User: The target is a nucleoid-associated protein from Planctomycetota.

Target sequence: MFKGLGNLGNIASMMGSLQSLPQKIEELNERMKSERVTGSSPCGRVSVTMNGAGQVESVQIEEGLQGSESEQAVMEATNEAGASAKELFASSIRDMTSEMDLNLPGMDGILSSLTGR

Starting nanobody, numbered sequentially like the target: QVQLQESGGGLVQAGGSLRLSCAASGRTSSIYAMGWFRQAPGKEREFVATIKLRLGSTYYTDSVKGRFTISRDNAKNTVYLQMNSLKPDDTAVYYCAAVLSYDFLPGKEEYYDYWGQGTQVTVSS

Predicted complex (target, then binder):
Amino acid sequence: MFKGLGNLGNIASMMGSLQSLPQKIEELNERMKSERVTGSSPCGRVSVTMNGAGQVESVQIEEGLQGSESEQAVMEATNEAGASAKELFASSIRDMTSEMDLNLPGMDGILSSLTGR
Amino acid sequence: QVQLQESGGGLVQAGGSLRLSCAASGRTSSIYAMGWFRQAPGKEREFVATIKLRLGSTYYTDSVKGRFTISRDNAKNTVYLQMNSLKPDDTAVYYCAAVLSYDFLPGKEEYYDYWGQGTQVTVSS
Repeated sequence: MFKGLGNLGNIASMMGSLQSLPQKIEELNERMKSERVTGSSPCGRVSVTMNGAGQVESVQIEEGLQGSESEQAVMEATNEAGASAKELFASSIRDMTSEMDLNLPGMDGILSSLTGR
Repeated sequence: QVQLQESGGGLVQAGGSLRLSCAASGRTSSIYAMGWFRQAPGKEREFVATIKLRLGSTYYTDSVKGRFTISRDNAKNTVYLQMNSLKPDDTAVYYCAAVLSYDFLPGKEEYYDYWGQGTQVTVSS
């Protein structure tokens, strides 16, 4: 039943990991600005490229698409890109916490809720 | 490494139905989307349908909309293509393909990282 030394070591290691967390989050945010996702309309005629921080970087509209049809397709592609960016962000958080050896109970459920699974 | 195995192809009369299956194995957690392409004799391989596994978003080429339905069973790492109202023009080898990247266009085969061996679908008049 003696767990005292192991517990102190685990607590110290976790505190060290948590103390580096602000810097790791800053690094993650910078990486999100450089990472890309693409959302496409269901018709396939519009695509939107967005970075992991949610900024639209390009919109490509098939020649000849006009009026309300183009507006609908742009909306659909943009929403899909946004959903993809949220998924990329959640995946990146999981990778970061794994690299830090920071196994928080319930993290997968929290991240799934944030992406709207 | 990811391996894809198609099944469900065969011979069917026009107007009939078939369901194709594609089971993924190996590092399946890395797969973002799975889809189907087809190649008729003497023609280039063309896009049929794709589904983003976690998001559920689906994409179809125009000639199959309303007749084909792509679906997924993530617990079995399997996607399905339900093909209804089949026409002789649907005759082709159907290939399953998988994408690992969030930055891909569903209809462009160069974005697909892994491919199955194909299954023959023949629709007779």

Advisor: The structures and binding outcomes here are all predictions, with no measurements behind them.

User: The binder's Leu55, in CDR2, rests against the target's helical Ala83. What does L55G do?

Advisor: It is expected to hurt badly, and the model no longer finds a reliable pose. Glycine removes the side chain and loosens the backbone, so the loop probably loses both packing and shape.

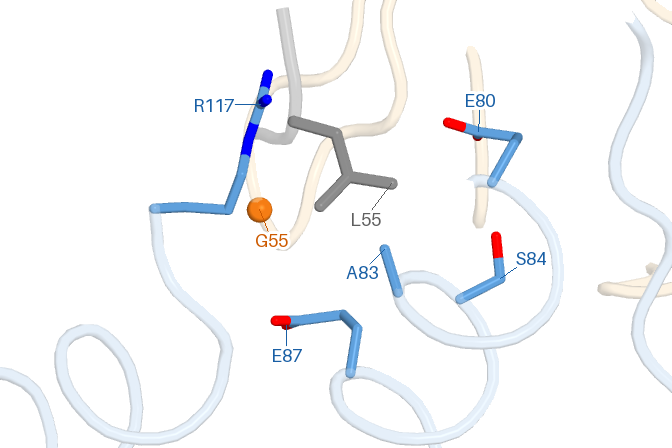
L55G near target Ala83, Ser84 and Glu87, with the old side chain gray, the new residue orange and the target's residues blue. These views use one predicted model apiece and draw its polar contacts as dashes; some don't hold up in repeat predictions, and the text doesn't count them.

User: Leu105, in the binder's CDR3, only grazes target Thr38, Ser40 and Ser47. How about L105N?

Advisor: This substitution is expected to hurt. Asn105 makes no lasting contact with the target. Leucine may offer some hydrophobic cover at the rim that a polar amide cannot.

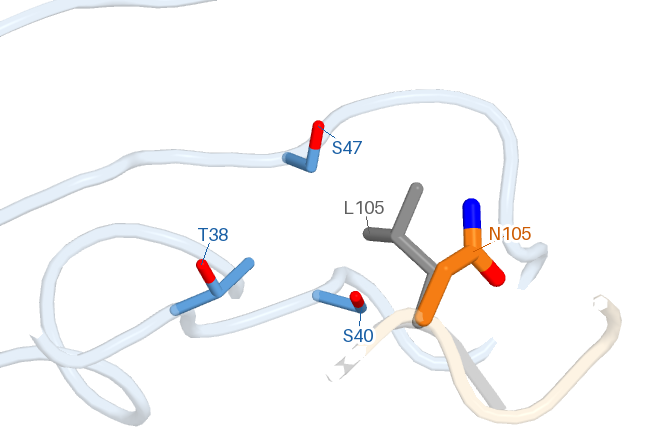
L105N beside target Thr38, Ser40 and Ser47.

User: The binder's Asp103, also in CDR3, lies against target Arg36 and hydrogen-bonds to Thr38. What happens with D103N?

Advisor: Predicted binding is essentially unchanged, so aspartate stays. Asparagine keeps both contacts, which suggests that the negative charge adds little, even beside an arginine.

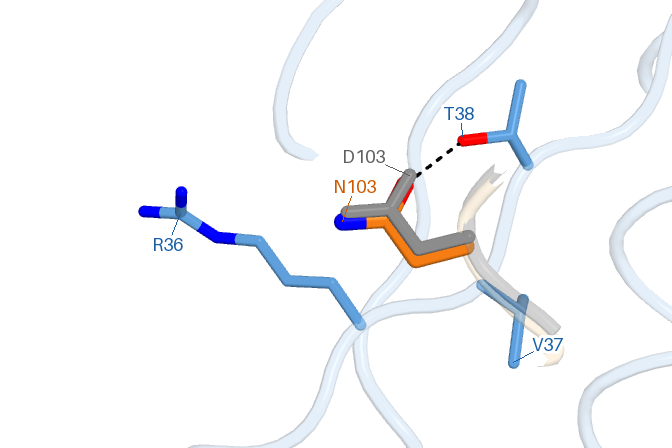
D103N with target Arg36, Val37 and Thr38.

User: And D103P, replacing that same aspartate on the target's strand?

Advisor: That is expected to hurt severely, and the binder cannot be placed with confidence. Proline lacks a backbone NH and restricts the chain, which could distort CDR3 where it meets the strand.

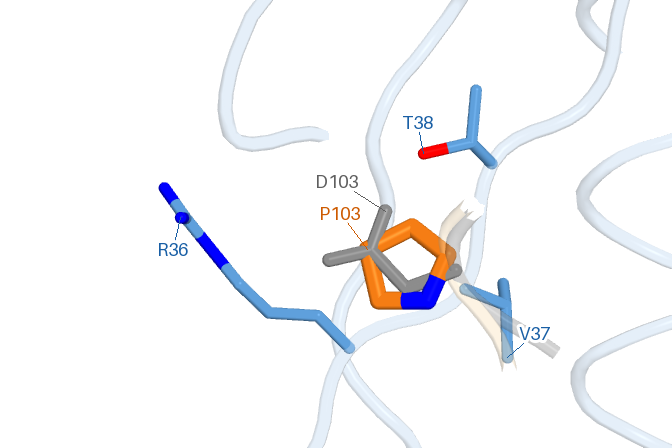
D103P laid onto the earlier design's pose, with target Arg36, Val37 and Thr38.

User: In CDR2, the binder's Lys52 packs against target Glu80, forms a salt bridge with it and hydrogen-bonds to Ser84. What about K52L?

Advisor: Leucine here is expected to hurt a great deal. No convincing complex emerges. It can supply neither the salt bridge nor the hydrogen bond, likely leaving this polar patch without a partner.

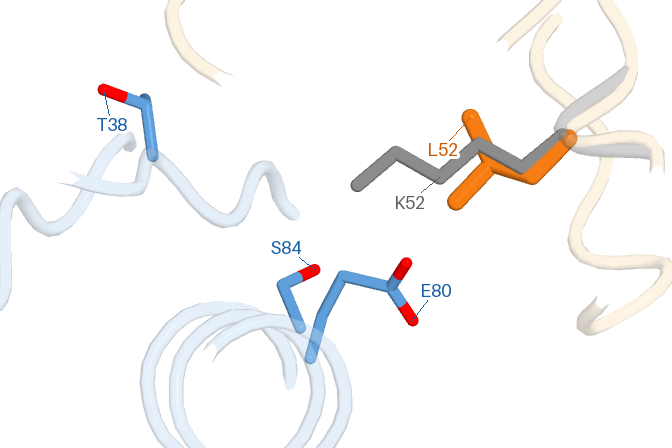
K52L superimposed on the earlier design's pose, with target Thr38, Glu80 and Ser84.

User: Nearby, the binder's Arg54 lies along target Glu87 in a salt bridge. How does R54L fare?

Advisor: It is also expected to hurt badly, with no dependable pose. The likely cause is trading a charge pair for a hydrocarbon beside a carboxylate. The starting design remains the current lead.

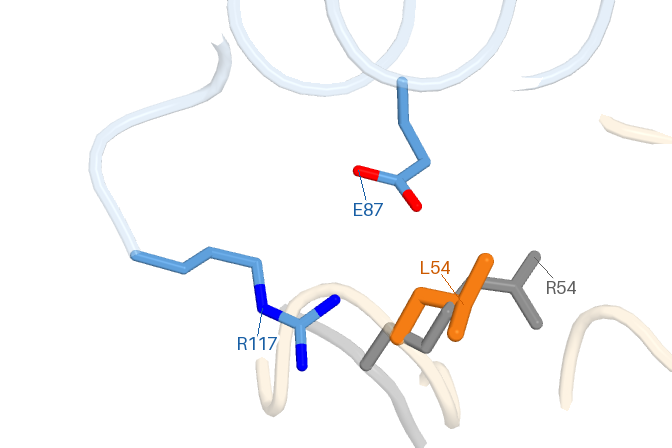
R54L near target Glu87 and Arg117.

User: The binder's Tyr102, in CDR3, packs against target Val37, Glu87 and Leu88, and its backbone hydrogen-bonds to that of Thr38. What does Y102W do?

Advisor: It is expected to make little difference, so tyrosine stays. Tryptophan preserves those contacts and reaches target Ser91, while binder Ser57 settles against target Glu80. Either aromatic seems able to span strand and helix, and the extra contacts bring no clear benefit.

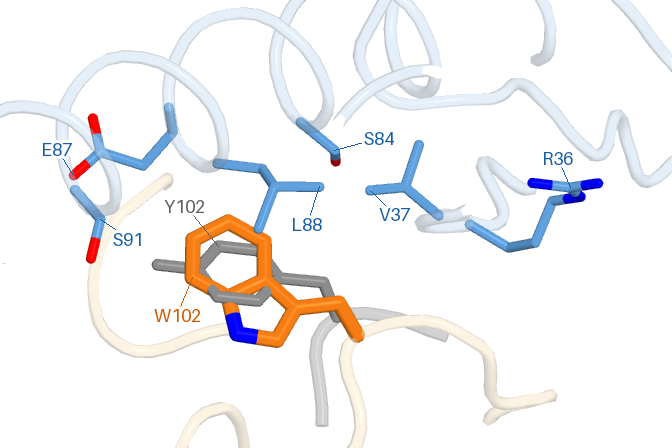
Y102W among target Val37, Glu87, Leu88 and Ser91.

User: Tyr59, in the binder's CDR2, leans on target Ser40 and hydrogen-bonds to Glu80. What about Y59K?

Advisor: This candidate is expected to hurt binding, and its placement becomes uncertain. Lysine could in principle pair with Glu80, but apparently does not replace the ring's packing and its positioned hydroxyl.

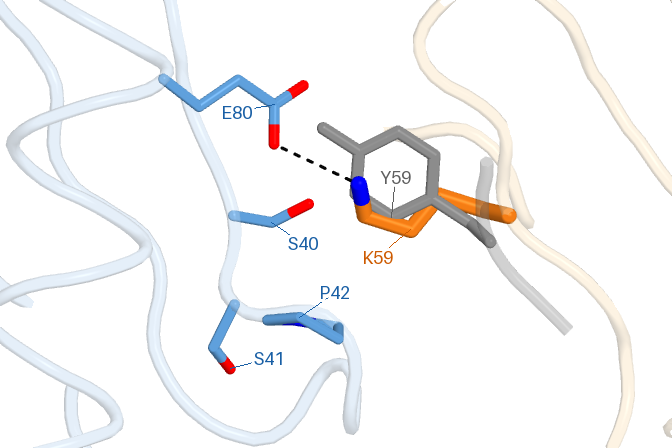
Y59K with target Ser40, Ser41, Pro42 and Glu80.

User: Back at the binder's Leu55, which touches target Ala83, what does L55I do?

Advisor: It is expected to help, and this candidate becomes the current lead. Isoleucine contacts target Ser84 and Glu87 as well as Ala83. Binder Ser57 now packs against target Glu80, although binder Arg54 comes near the like-charged target Arg94. Branching closer to the backbone probably fits the helix surface more snugly.

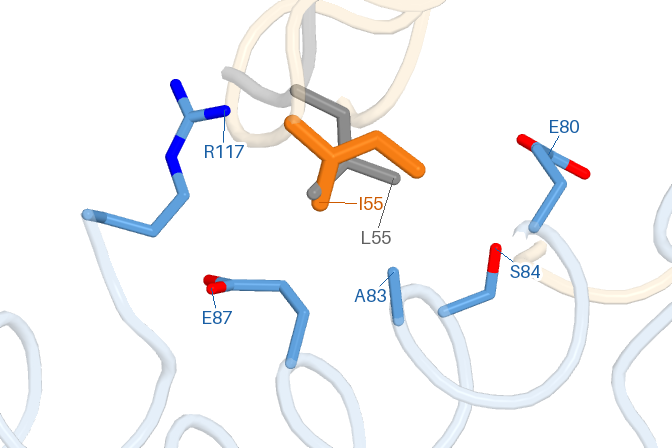
L55I against target Ala83, Ser84 and Glu87.

User: With Ile55 in place, what if D103Y replaces the binder's aspartate at target Arg36 and Thr38?

Advisor: Tyrosine is expected to help, and it joins Ile55 in the current lead. The aspartate's hydrogen bond goes, but the ring lies across target Arg36, Val37, Thr38 and Thr49, and the backbone of binder Phe104 gains a hydrogen bond to Thr38. Since asparagine changes little, the benefit plausibly comes from covering the strand rather than removing the charge.

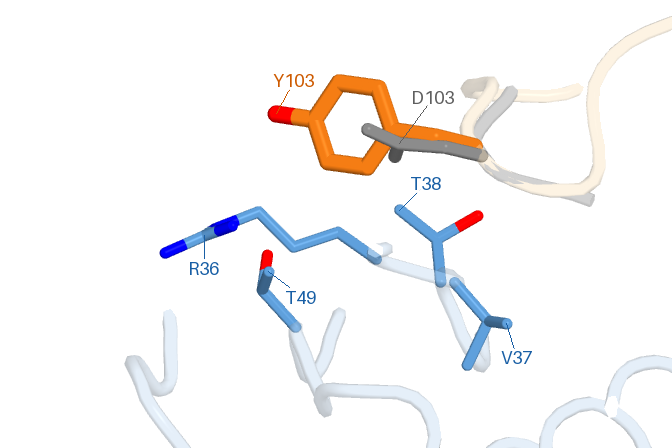
D103Y with target Arg36, Val37, Thr38 and Thr49.

User: In CDR1, the binder's Tyr32 hydrogen-bonds to target Ser84. How does Y32R fare?

Advisor: This substitution is expected to help and is carried forward with the other two. Arg32 loses that bond and only brushes target Ser91. Elsewhere, binder Tyr102 adds a backbone hydrogen bond to target Thr38, binder Ile55 registers its contacts with target Ser84 and Glu87 anew, and binder Tyr103 leaves target Thr49. Arginine's own contacts do not explain the gain, which may be indirect.

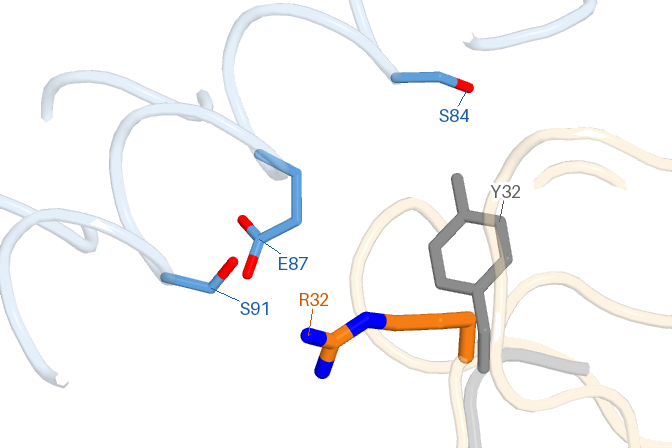
Y32R near target Ser84, Glu87 and Ser91.

User: The binder's Tyr102 now touches target Val37, Ser84, Glu87 and Leu88, with its backbone bonded to Thr38. What about Y102N?

Advisor: It is expected to hurt severely, leaving no trustworthy pose. Given that tryptophan is tolerated, a small polar side chain probably fails to fill the space between strand and helix.

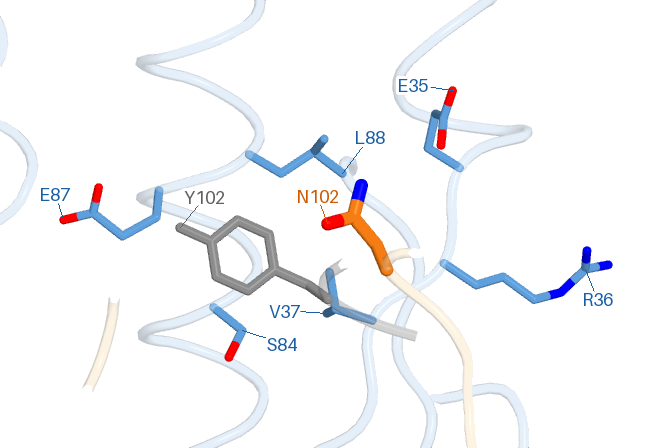
Y102N among target Val37, Ser84, Glu87 and Leu88.

User: Pro106, in the binder's CDR3, makes only glancing contact with target Ser40. What does P106N do?

Advisor: The change is expected to hurt greatly, and the model cannot settle on a complex. So faint a contact does not account for that. Proline's rigidity may hold CDR3 in shape.

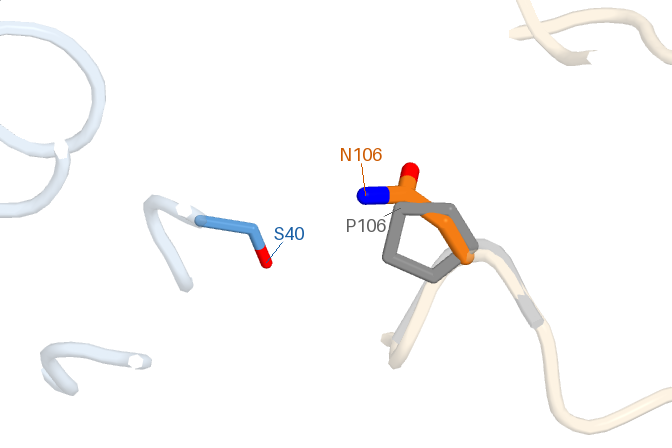
P106N laid onto the earlier design's pose, beside target Ser40.

User: The binder's Leu100, in the same loop, has no consistent contact with the target. And L100N?

Advisor: It is expected to be about neutral, so the current lead keeps leucine. Asparagine does not engage the target either, which probably explains the tolerance.

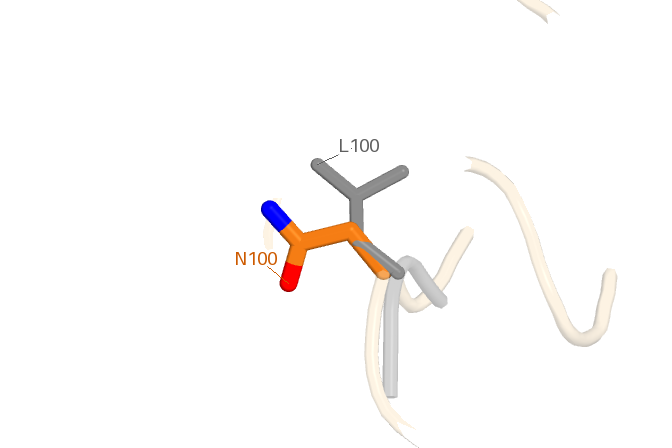
L100N, with no target residue close enough to be drawn.

User: The binder's Ile55 sits against target Ala83, Ser84 and Glu87. What happens with I55Y?

Advisor: Tyrosine here is expected to hurt badly. It keeps Ala83 but trades the other two for target Arg117. Binder Lys52 loses its hydrogen bond to target Ser84, and binder Ser57 its packing on target Glu80. Binder Arg54 exchanges one like-charged target neighbour, Arg94, for another, Arg117, while binder Tyr59 gains a hydrogen bond to the backbone of target Ser40. The ring seems too bulky to let CDR2 seat on the helix as before.

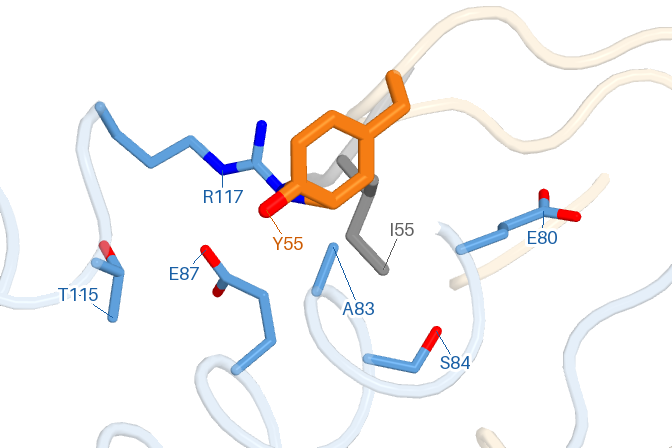
I55Y with target Glu80, Ala83, Ser84, Glu87 and Arg117.

User: Which design comes out best, and what does this target want from a binder?

Advisor: The best carries Y32R, L55I and D103Y. It is predicted to bind far better than the starting design, with moderate confidence in the modelled interface.

Its sequence: QVQLQESGGGLVQAGGSLRLSCAASGRTSSIRAMGWFRQAPGKEREFVATIKLRIGSTYYTDSVKGRFTISRDNAKNTVYLQMNSLKPDDTAVYYCAAVLSYYFLPGKEEYYDYWGQGTQVTVSS

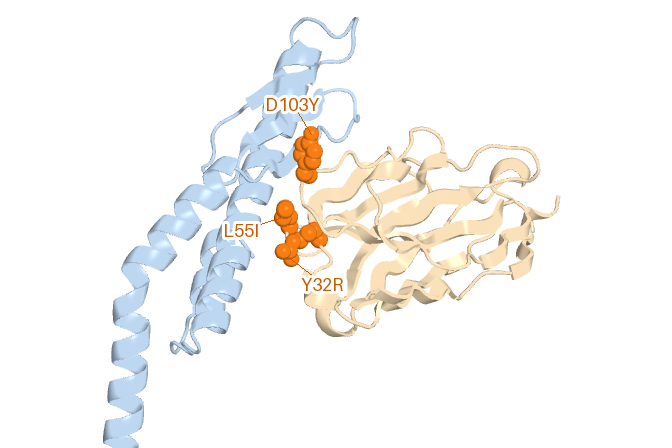
The whole final complex, with the target pale blue, the binder pale orange and the side chains that differ from the start as orange spheres.

On the target's helix, the predictions favor positive partners for the glutamates: binder Lys52 for Glu80 and binder Arg54 for Glu87, with the binder's Ser57 and Tyr59 adding hydrogen bonds to Glu80. Binder position 55 suits a medium-sized branched hydrophobe, with isoleucine the best of those tried.

Along the target's strand, they favor aromatic rings from CDR3: tyrosine or tryptophan at 102, and tyrosine at 103 over target Arg36 to Thr38. The backbones of binder Tyr102 and Phe104 hydrogen-bond to Thr38. At the margins, the binder's Arg32, Leu105 and Pro106 are preferred despite scant contact.

In the binder, the predictions argue against leucine in place of either salt-bridging residue, glycine or a bulky ring at 55, lysine at 59, proline at 103, and asparagine at 102, 105 or 106.